# An antibody Fv against a helical face of a VRR-NUC domain protein

The surface covered by the binder consisted of helical segments and neighbouring loops of a VRR-NUC domain-containing protein from Candidatus Competibacteraceae, where charged side chains lay among aromatic and aliphatic ones. Every complex was modelled, and every binding outcome was a prediction rather than a measurement.

Target sequence: MPRAFRLVPDNPKEVDRQAEIIRYLIAEPKVKFIIRVNGGGRFIKGAFVWFYKLFVKGYEPQHGKGVSDLIGLLRDGRFFAIEVKRPDSETKQDRAALQAAFLKIVQESGGVSGIAETWRDAKKIITGEQA

Starting Fv: VH: QVQLVQSGAEVKKPGASVKVSCRASGYSFELYVFSWVRQAPGQGLEWMGWIFAALDKKDYSQKLQGRVTMTTDTSTNTVYMELRTLQSDDTAVYYCARHPKNDYYEDDKDGRWVWGQGTTVTVSS VL: DVVMTQSPLSLPVTLGQPASISCRSSQSLLKDFIFSVLNWFQQGPGQSPRRLIYKASNRDSGVPDRFSGSGSGTDFTLKISRVEAEDVGVYYCMQTLQTPYTFGGGTKVEIK

Folding the sequences together gives this model.
């Protein structure tokens, strides 16, 4: 009966941040189209096949990683890239550096990019407005 | 599943106003459209307008322009519809309905229409 | 405004028999040359509306397969392959291509 310590329950459920961000982007008039990018790969007939490969001139190819979670085109022709962060998630240091490098390439090339945890973060990235 | 719960029945006199509430459960309240649809006794359905909080957009039917106001309270996931200068032909059941902003969805369940239970408004002298 | 015209206004049907409801729009409901933005709703006695069909021919989740929608552009049909007692009520077509969103006048389905 008496207990010196009691664990605080974890949050019962996290909101699916990517689904919420996609829901916003679909409704956003400035967005022409969106691609949801799946990282990693899968075995097919005993051979491992990466879902995609990223080639950047002057750099080693990246297999199934490096591209932001959400990419697409704005109606004014600019490429956009949004890296989605889940609440309370940890990102390994080398993966974080790769994600930042991709976003930087997009920005330096005249595109729009950033990291979003919420749909409001994505709105700031796409529109440049404070939400 | 998402549920919409509306405020109770109202009896009003001509010239008065009514404000009907619609509280939504679930996530992403601001990212869905809420339409209001009314139905006079023995009549069909009539769309009144919609509100979309994420982009601060509203659109009202021309018939009701100037008499209707729709607002949201995102802290309580509640949509309000106020209809002013009531006349007897405003007697109806008033429904709120949640639906997507456009016709393209990632998940088919996001495309669903969800309806409140309806609120009867009676306007009598 | 897009005018939606339904027929018949009243449709008495024998249990187990098919029913067919027509809806016509005053202008094409085709969006992006891909699909028609035409919905079918069912309203049982004393109940809120429930969507049955979206984009002219897609059944909503949980809608029995005896309901089917067809048509494109301006002419649409809702069919019930075998009417059951629970199918009584009023059926509405609705366009959501452009505001103001508009409903057909309704078709009352009843068992004779």
């Amino acid at each position: 009966m008496p207990r010196a310590f009691r664990l605080v329950p974890d949050n019962p459920k996290e909101v699916d941040r990517q689904a919420e961000i996609i829901r916003y982007l679909i409704a956003e008039p400035k967005v022409k189209f969106i691609i949801r990018v799946n990282g990693g790969g899968r075995f097919i007939k005993g051979a491992f096949v990466w879902f995609y490969k990223l080639f950047v001139k002057g750099y080693e190819p990246q297999h199934g990683k490096g591209v932001s979670d959400l990419i697409g085109l704005l109606r004014d022709g600019r490429f956009f890239a949004i890296e989605v962060k889940r609440p309370d998630s940890e990102t390994k240091q080398d993966r974080a550096a790769l994600q930042a490098a991709f976003l930087k390439i997009v920005q330096e090339s005249g595109g729009v990019s950033g990291i979003a945890e919420t749909w409001r973060d994505a709105k700031k990235i796409i529109t440049g407005e404070q939400a | 599943q998402v549920q919409l719960v509306q405020s109770g029945a109202e009896v009003k006199k001509p010239g008065a106003s009514v404000k009907v509430s619609c509280r939504a459960s679930g996530y992403s309240f601001e990212l869905y459209v809420f339409s209001w649809v009314r139905q006079a006794p023995g009549q069909g359905l009539e769309w009144m307008g919609w509100i979309f909080a994420a982009l601060d957009k509203k659109d009202y039917s021309q018939k009701l322009q100037g008499r209707v106001t729709m607002t949201t309270d995102t802290s309580t996931n509640t949509v309000y519809m106020e209809l002013r200068t009531l006349q007897s032909d405003d007697t109806a059941v008033y429904y709120c309905a949640r639906h997507p902003k456009n016709d393209y969805y990632e998940d088919d369940k996001d495309g669903r229409w969800v309806w409140g239970q309806g609120t009867t408004v009676t306007v009598s002298s | 405004d897009v005018v939606m015209t339904q027929s018949p206004l009243s449709l008495p049907v024998t249990l187990g028999q098919p029913a067919s409801i027509s809806c016509r729009s005053s202008q094409s409901l085709l969006k992006d040359f891909i699909f028609s933005v035409l919905n079918w709703f069912q309203q049982g006695p004393g109940q809120s509306p429930r969507r049955l069909i979206y984009k002219a021919s897609n059944r909503d989740s949980g809608v029995p397969d005896r309901f089917s929608g067809s048509g494109s552009g301006t002419d649409f049909t809702l069919k019930i392959s075998r009417v059951e007692a629970e199918d009584v009520g009023v059926y509405y077509c609705m366009q959501t291509l452009q505001t103001p969103y508009t409903f057909g006048g309704g078709t009352k389905v009843e068992i004779k």

Binder residues carry the prefix HC (heavy chain) or LC (light chain) and are numbered sequentially along each chain; unprefixed residues are the target's. Each mutant was built on, and compared with, the best design so far, termed the reference.

## CDR-H2, CDR-H1 and their surroundings

The first mutant combined isoleucine in place of HC Phe52, phenylalanine in place of HC Ala54 and methionine in place of HC Asn102, and scored far below the reference. Originally, HC Phe52 rested on Ala27, HC Ala54 lay against Trp119 with a backbone hydrogen bond to Lys123, and HC Asn102 in CDR-H3 hydrogen-bonded to the Ile26 backbone. The mutant could not be placed reliably on the target, and no single substitution could be blamed.

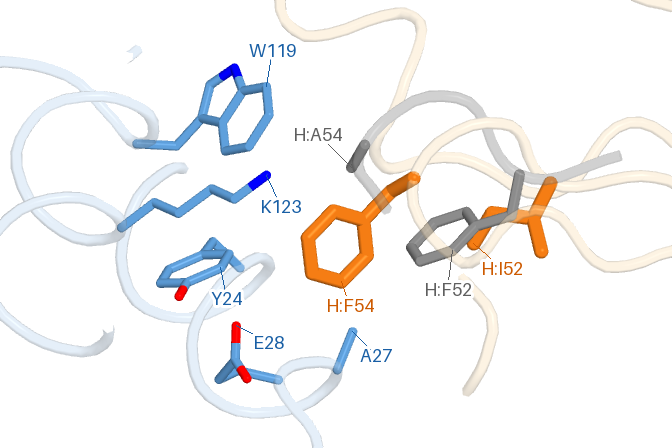
Phenylalanine in place of HC Ala54 and isoleucine in place of HC Phe52, with old side chains gray, new ones orange, and target Tyr24, Ala27, Glu28, Trp119 and Lys123 blue. Here and below, any dashes link polar atoms that lie close in one sampled model; the text goes by what most predictions agree on, which may be fewer bonds.

Tyrosine in place of HC Leu31 was predicted to be strongly deleterious. This CDR-H1 leucine nestled among Glu20, Arg23, Tyr24 and Trp119. No dependable complex emerged, possibly because a rigid phenol ring was too large for that space.

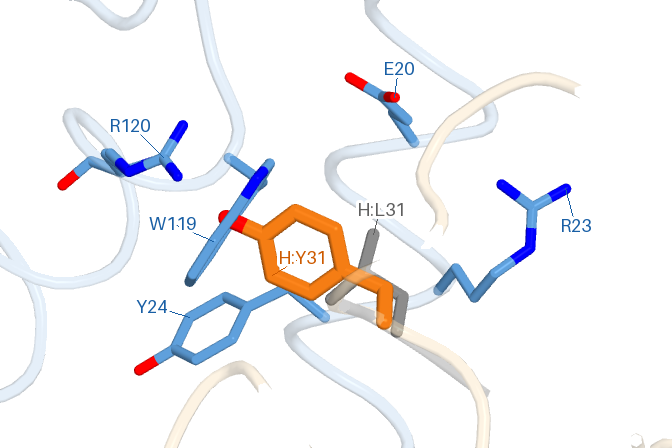
Tyrosine in place of HC Leu31, overlaid on the reference pose among Glu20, Arg23, Tyr24, Trp119 and Arg120.

With tryptophan in place of HC Leu31, the Fv also scored far below the reference. Its binding geometry was again uncertain. Together, the two aromatic substitutions suggested that the site had room for leucine but not for a bulky ring.

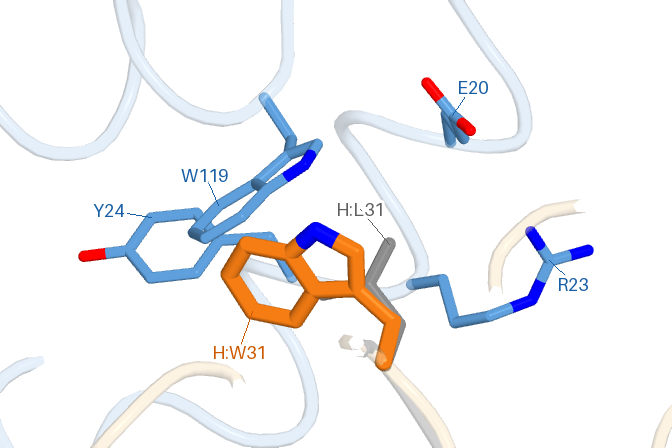
Tryptophan in place of HC Leu31, overlaid on the reference pose beside Glu20, Arg23, Tyr24 and Trp119.

## CDR-H3 and neighbouring loops

Histidine in place of HC Asn102 was predicted to be neutral. Packing against Ile26 replaced the hydrogen bond to its backbone, and the binder shifted. HC Ser28 lost its hydrogen bond to Arg23, while HC Glu106 lost its contact with Ile22 and salt bridge with Arg36. These interactions were apparently dispensable or compensated.

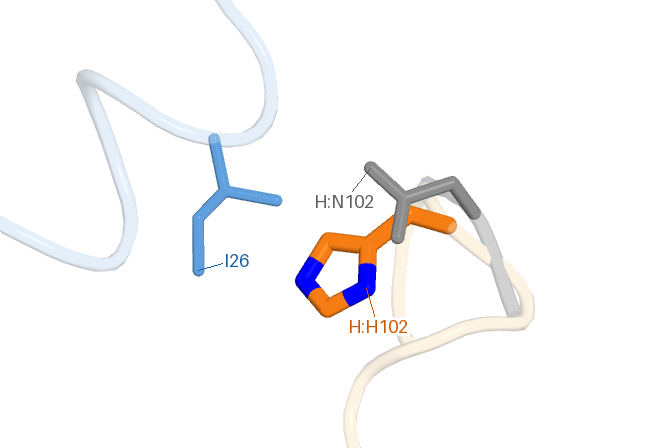
Histidine in place of HC Asn102 beside Ile26, with the earlier binder overlaid on the new pose.

A mutant with methionine in place of HC Lys101 scored about level with the reference. Both side chains lay against Ala27, suggesting that this contact used lysine's hydrocarbon stem more than its charge. A new hydrogen bond from HC Tyr27 to the Lys13 backbone brought no evident advantage.

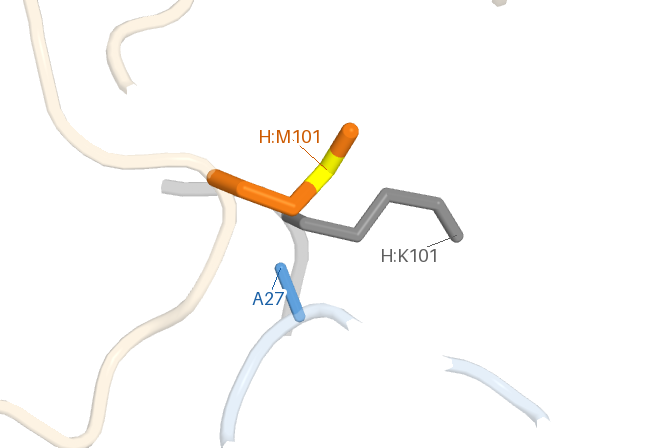
Methionine in place of HC Lys101, next to Ala27.

Aspartate in place of LC Ser36, in CDR-L1, was likewise predicted to be neutral. Neither residue engaged the target consistently, although HC Glu106 lost its packing against Ile22. The starting design remained the reference.

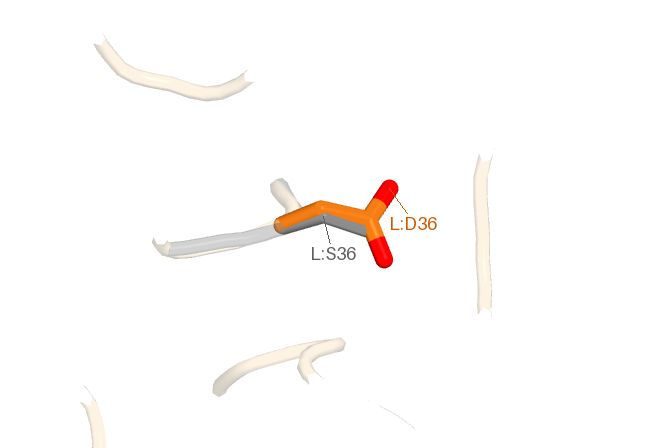
Aspartate in place of LC Ser36, with the earlier binder overlaid on the new pose and no target residue near enough to draw.

Phenylalanine in place of HC Tyr32, tyrosine in place of HC Lys101 and threonine in place of HC Asn102 together scored above the reference, and all were carried forward. In CDR-H1, HC Phe32 stayed against Arg23 but, lacking a hydroxyl, lost the hydrogen bond. HC Tyr101 covered Ala27, HC Thr102 traded the hydrogen bond to Ile26 for packing, and HC Asp110 gained packing against Arg23. Better nonpolar contact may have outweighed the lost bonds, but the individual contributions were not separated.

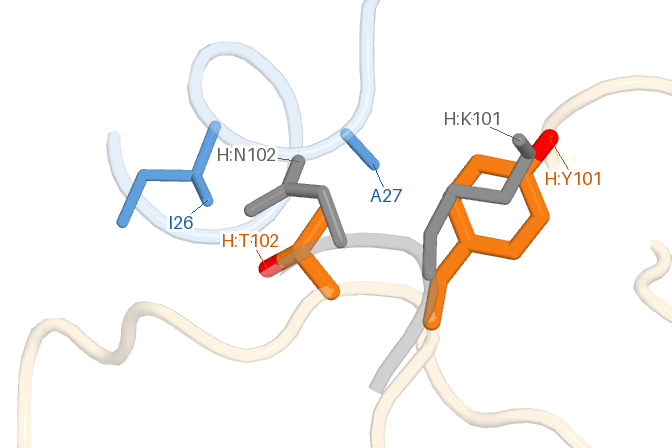
Threonine in place of HC Asn102 and tyrosine in place of HC Lys101, beside Ile26 and Ala27.

Aspartate in place of HC Pro100 was predicted to be beneficial and was retained. Whereas proline had made no persistent contact, the carboxylate formed a salt bridge with the positively charged Arg23. HC Tyr105 also settled against that arginine and hydrogen-bonded to its backbone, and HC Leu55 reached Ala27. These gains apparently outweighed losing the HC Ser28 bond to Arg23 and the HC Glu106 contacts with Ile22 and Arg36.

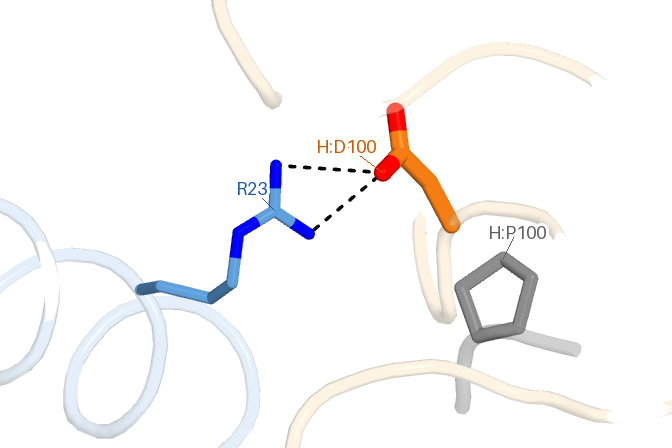
Aspartate in place of HC Pro100, shown with Arg23.

## The rim of the interface and the Arg23 site

The mutant carrying isoleucine in place of HC Tyr27, threonine in place of HC Ser28 and asparagine in place of HC Tyr101 scored below the reference. Threonine preserved serine's hydrogen bond and packing with Glu20, but the smaller replacements for the tyrosines no longer held Val15 and Ala27, respectively. HC Tyr105 also lost its bond to the Arg23 backbone, though HC Thr102 regained packing against Ile26. Reduced aromatic coverage was a plausible cause, but was not isolated.

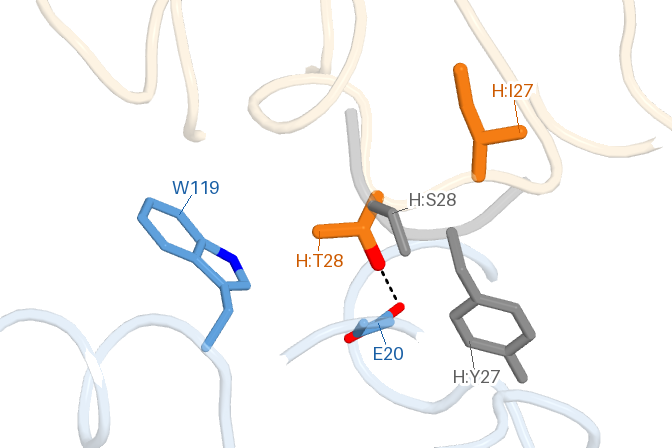
Isoleucine in place of HC Tyr27 and threonine in place of HC Ser28, with Glu20 and Trp119 drawn and the earlier binder overlaid on the new pose.

For valine in place of HC Phe52, the prediction was strongly deleterious. The phenyl ring had covered Ala27, and without it no trustworthy pose was found. As with isoleucine in the first mutant, a smaller, branched side chain may have failed to reach alanine's methyl group.

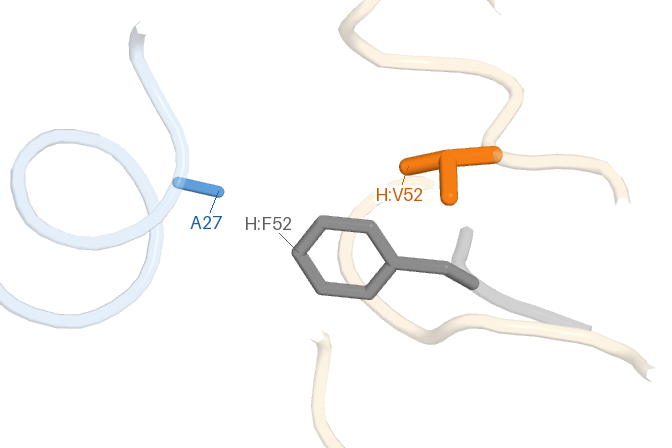
Valine in place of HC Phe52, shown with Ala27.

Serine in place of HC Gly111 scored above the reference and was kept. Both residues only grazed Arg23, so the contacts did not explain the gain. Serine may have restricted the flexibility of CDR-H3.

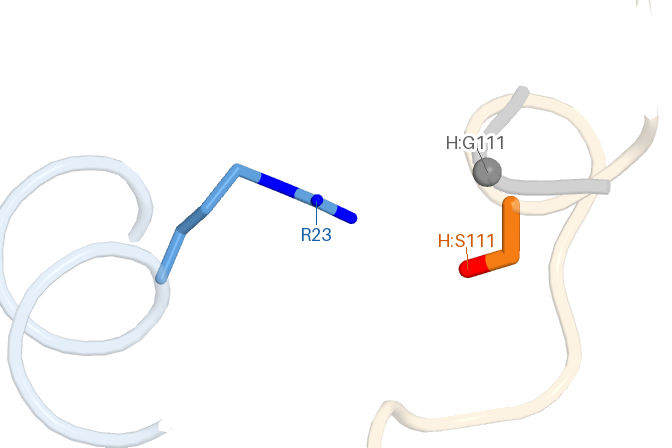
Serine in place of HC Gly111, near Arg23.

Glutamine in place of HC Leu55 was predicted to be deleterious. This CDR-H2 leucine had brushed Tyr24, Ala27, Glu28 and Pro29; glutamine kept faint contact with all but Tyr24. A polar amide perhaps suited this partly nonpolar edge less well, and a new hydrogen bond from HC Tyr27 to the Lys13 backbone did not compensate.

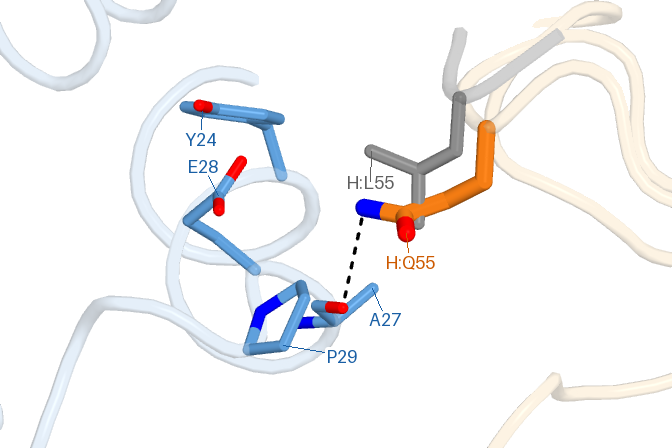
Glutamine in place of HC Leu55, with Tyr24, Ala27, Glu28 and Pro29.

Combining threonine in place of HC Ser28 with glycine in place of both HC Ala54 and HC Asp110 gave a mutant that scored far below the reference. Threonine still touched Glu20 but this time lost the hydrogen bonds. HC Gly54 kept the backbone bond to Lys123 but had no methyl group to set against Trp119. Neither residue at HC position 110 made lasting contact, and HC Thr102 gained packing against Ile26. Lost contacts and looser loops could both have contributed.

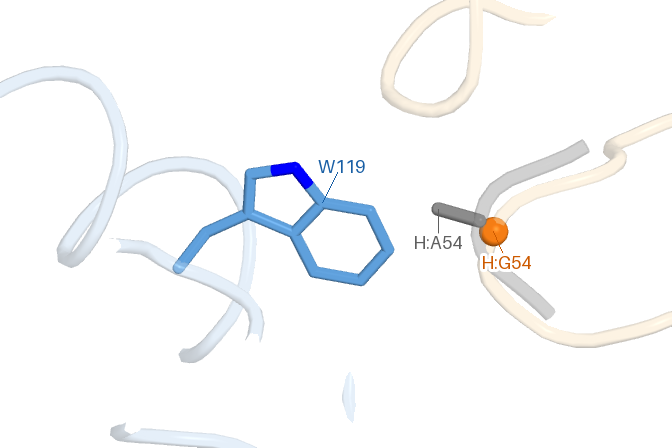
Glycine in place of HC Ala54, beside Trp119.

Proline in place of HC Asp100, a reversion, was predicted to be strongly deleterious. The Arg23 salt bridge disappeared, as did the HC Tyr105 contacts with Arg23 and Ile26. Contacts gained by HC Ser28 with Arg23, HC Thr102 with Ile26 and HC Glu106 with Ala19 did not offset this. The aspartate thus appeared both to pair with arginine and to help position HC Tyr105.

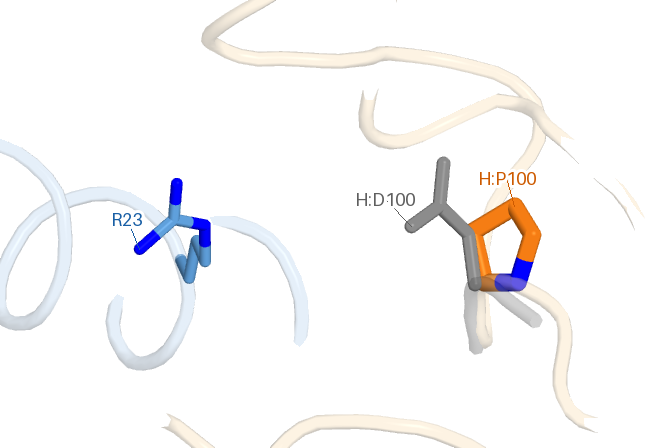
Proline in place of HC Asp100, shown with Arg23.

## The interface as a whole

The best design carried HC Phe32, HC Asp100, HC Tyr101, HC Thr102 and HC Ser111. It scored far above the starting Fv, and its interface was modelled with moderate confidence.

Final Fv: VH: QVQLVQSGAEVKKPGASVKVSCRASGYSFELFVFSWVRQAPGQGLEWMGWIFAALDKKDYSQKLQGRVTMTTDTSTNTVYMELRTLQSDDTAVYYCARHDYTDYYEDDKDSRWVWGQGTTVTVSS VL: DVVMTQSPLSLPVTLGQPASISCRSSQSLLKDFIFSVLNWFQQGPGQSPRRLIYKASNRDSGVPDRFSGSGSGTDFTLKISRVEAEDVGVYYCMQTLQTPYTFGGGTKVEIK

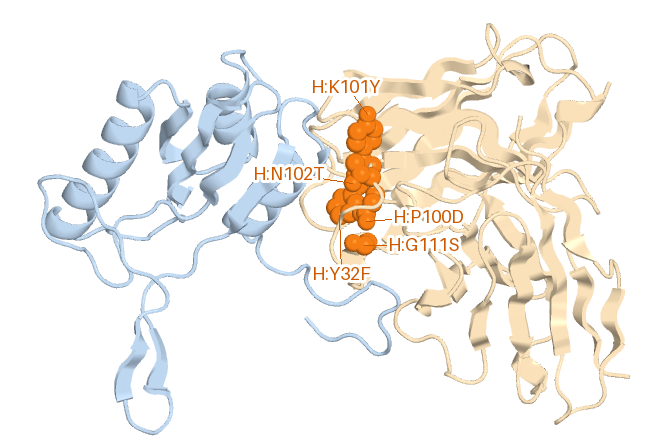
The final complex, with the target pale blue, the binder pale orange and side chains differing from the start as orange spheres.

The predictions favored a binder that surrounded Arg23 with a carboxylate (HC Asp100) and aromatic rings (HC Phe32 and HC Tyr105). They also favored the aliphatic HC Leu31 among Glu20, Arg23, Tyr24 and Trp119, the ring of HC Phe52 over Ala27, the nonpolar HC Leu55, and serine over glycine at HC position 111. Supporting contacts, not tested singly, were HC Tyr27 on Pro12 and Val15, HC Ser28 bonded to Glu20, HC Glu30 paired with Arg120, HC Ala54 on Trp119 and HC Tyr101 on Ala27. The clearest changes to avoid were a bulky aromatic in place of HC Leu31, a small branched residue in place of HC Phe52, and proline in place of HC Asp100.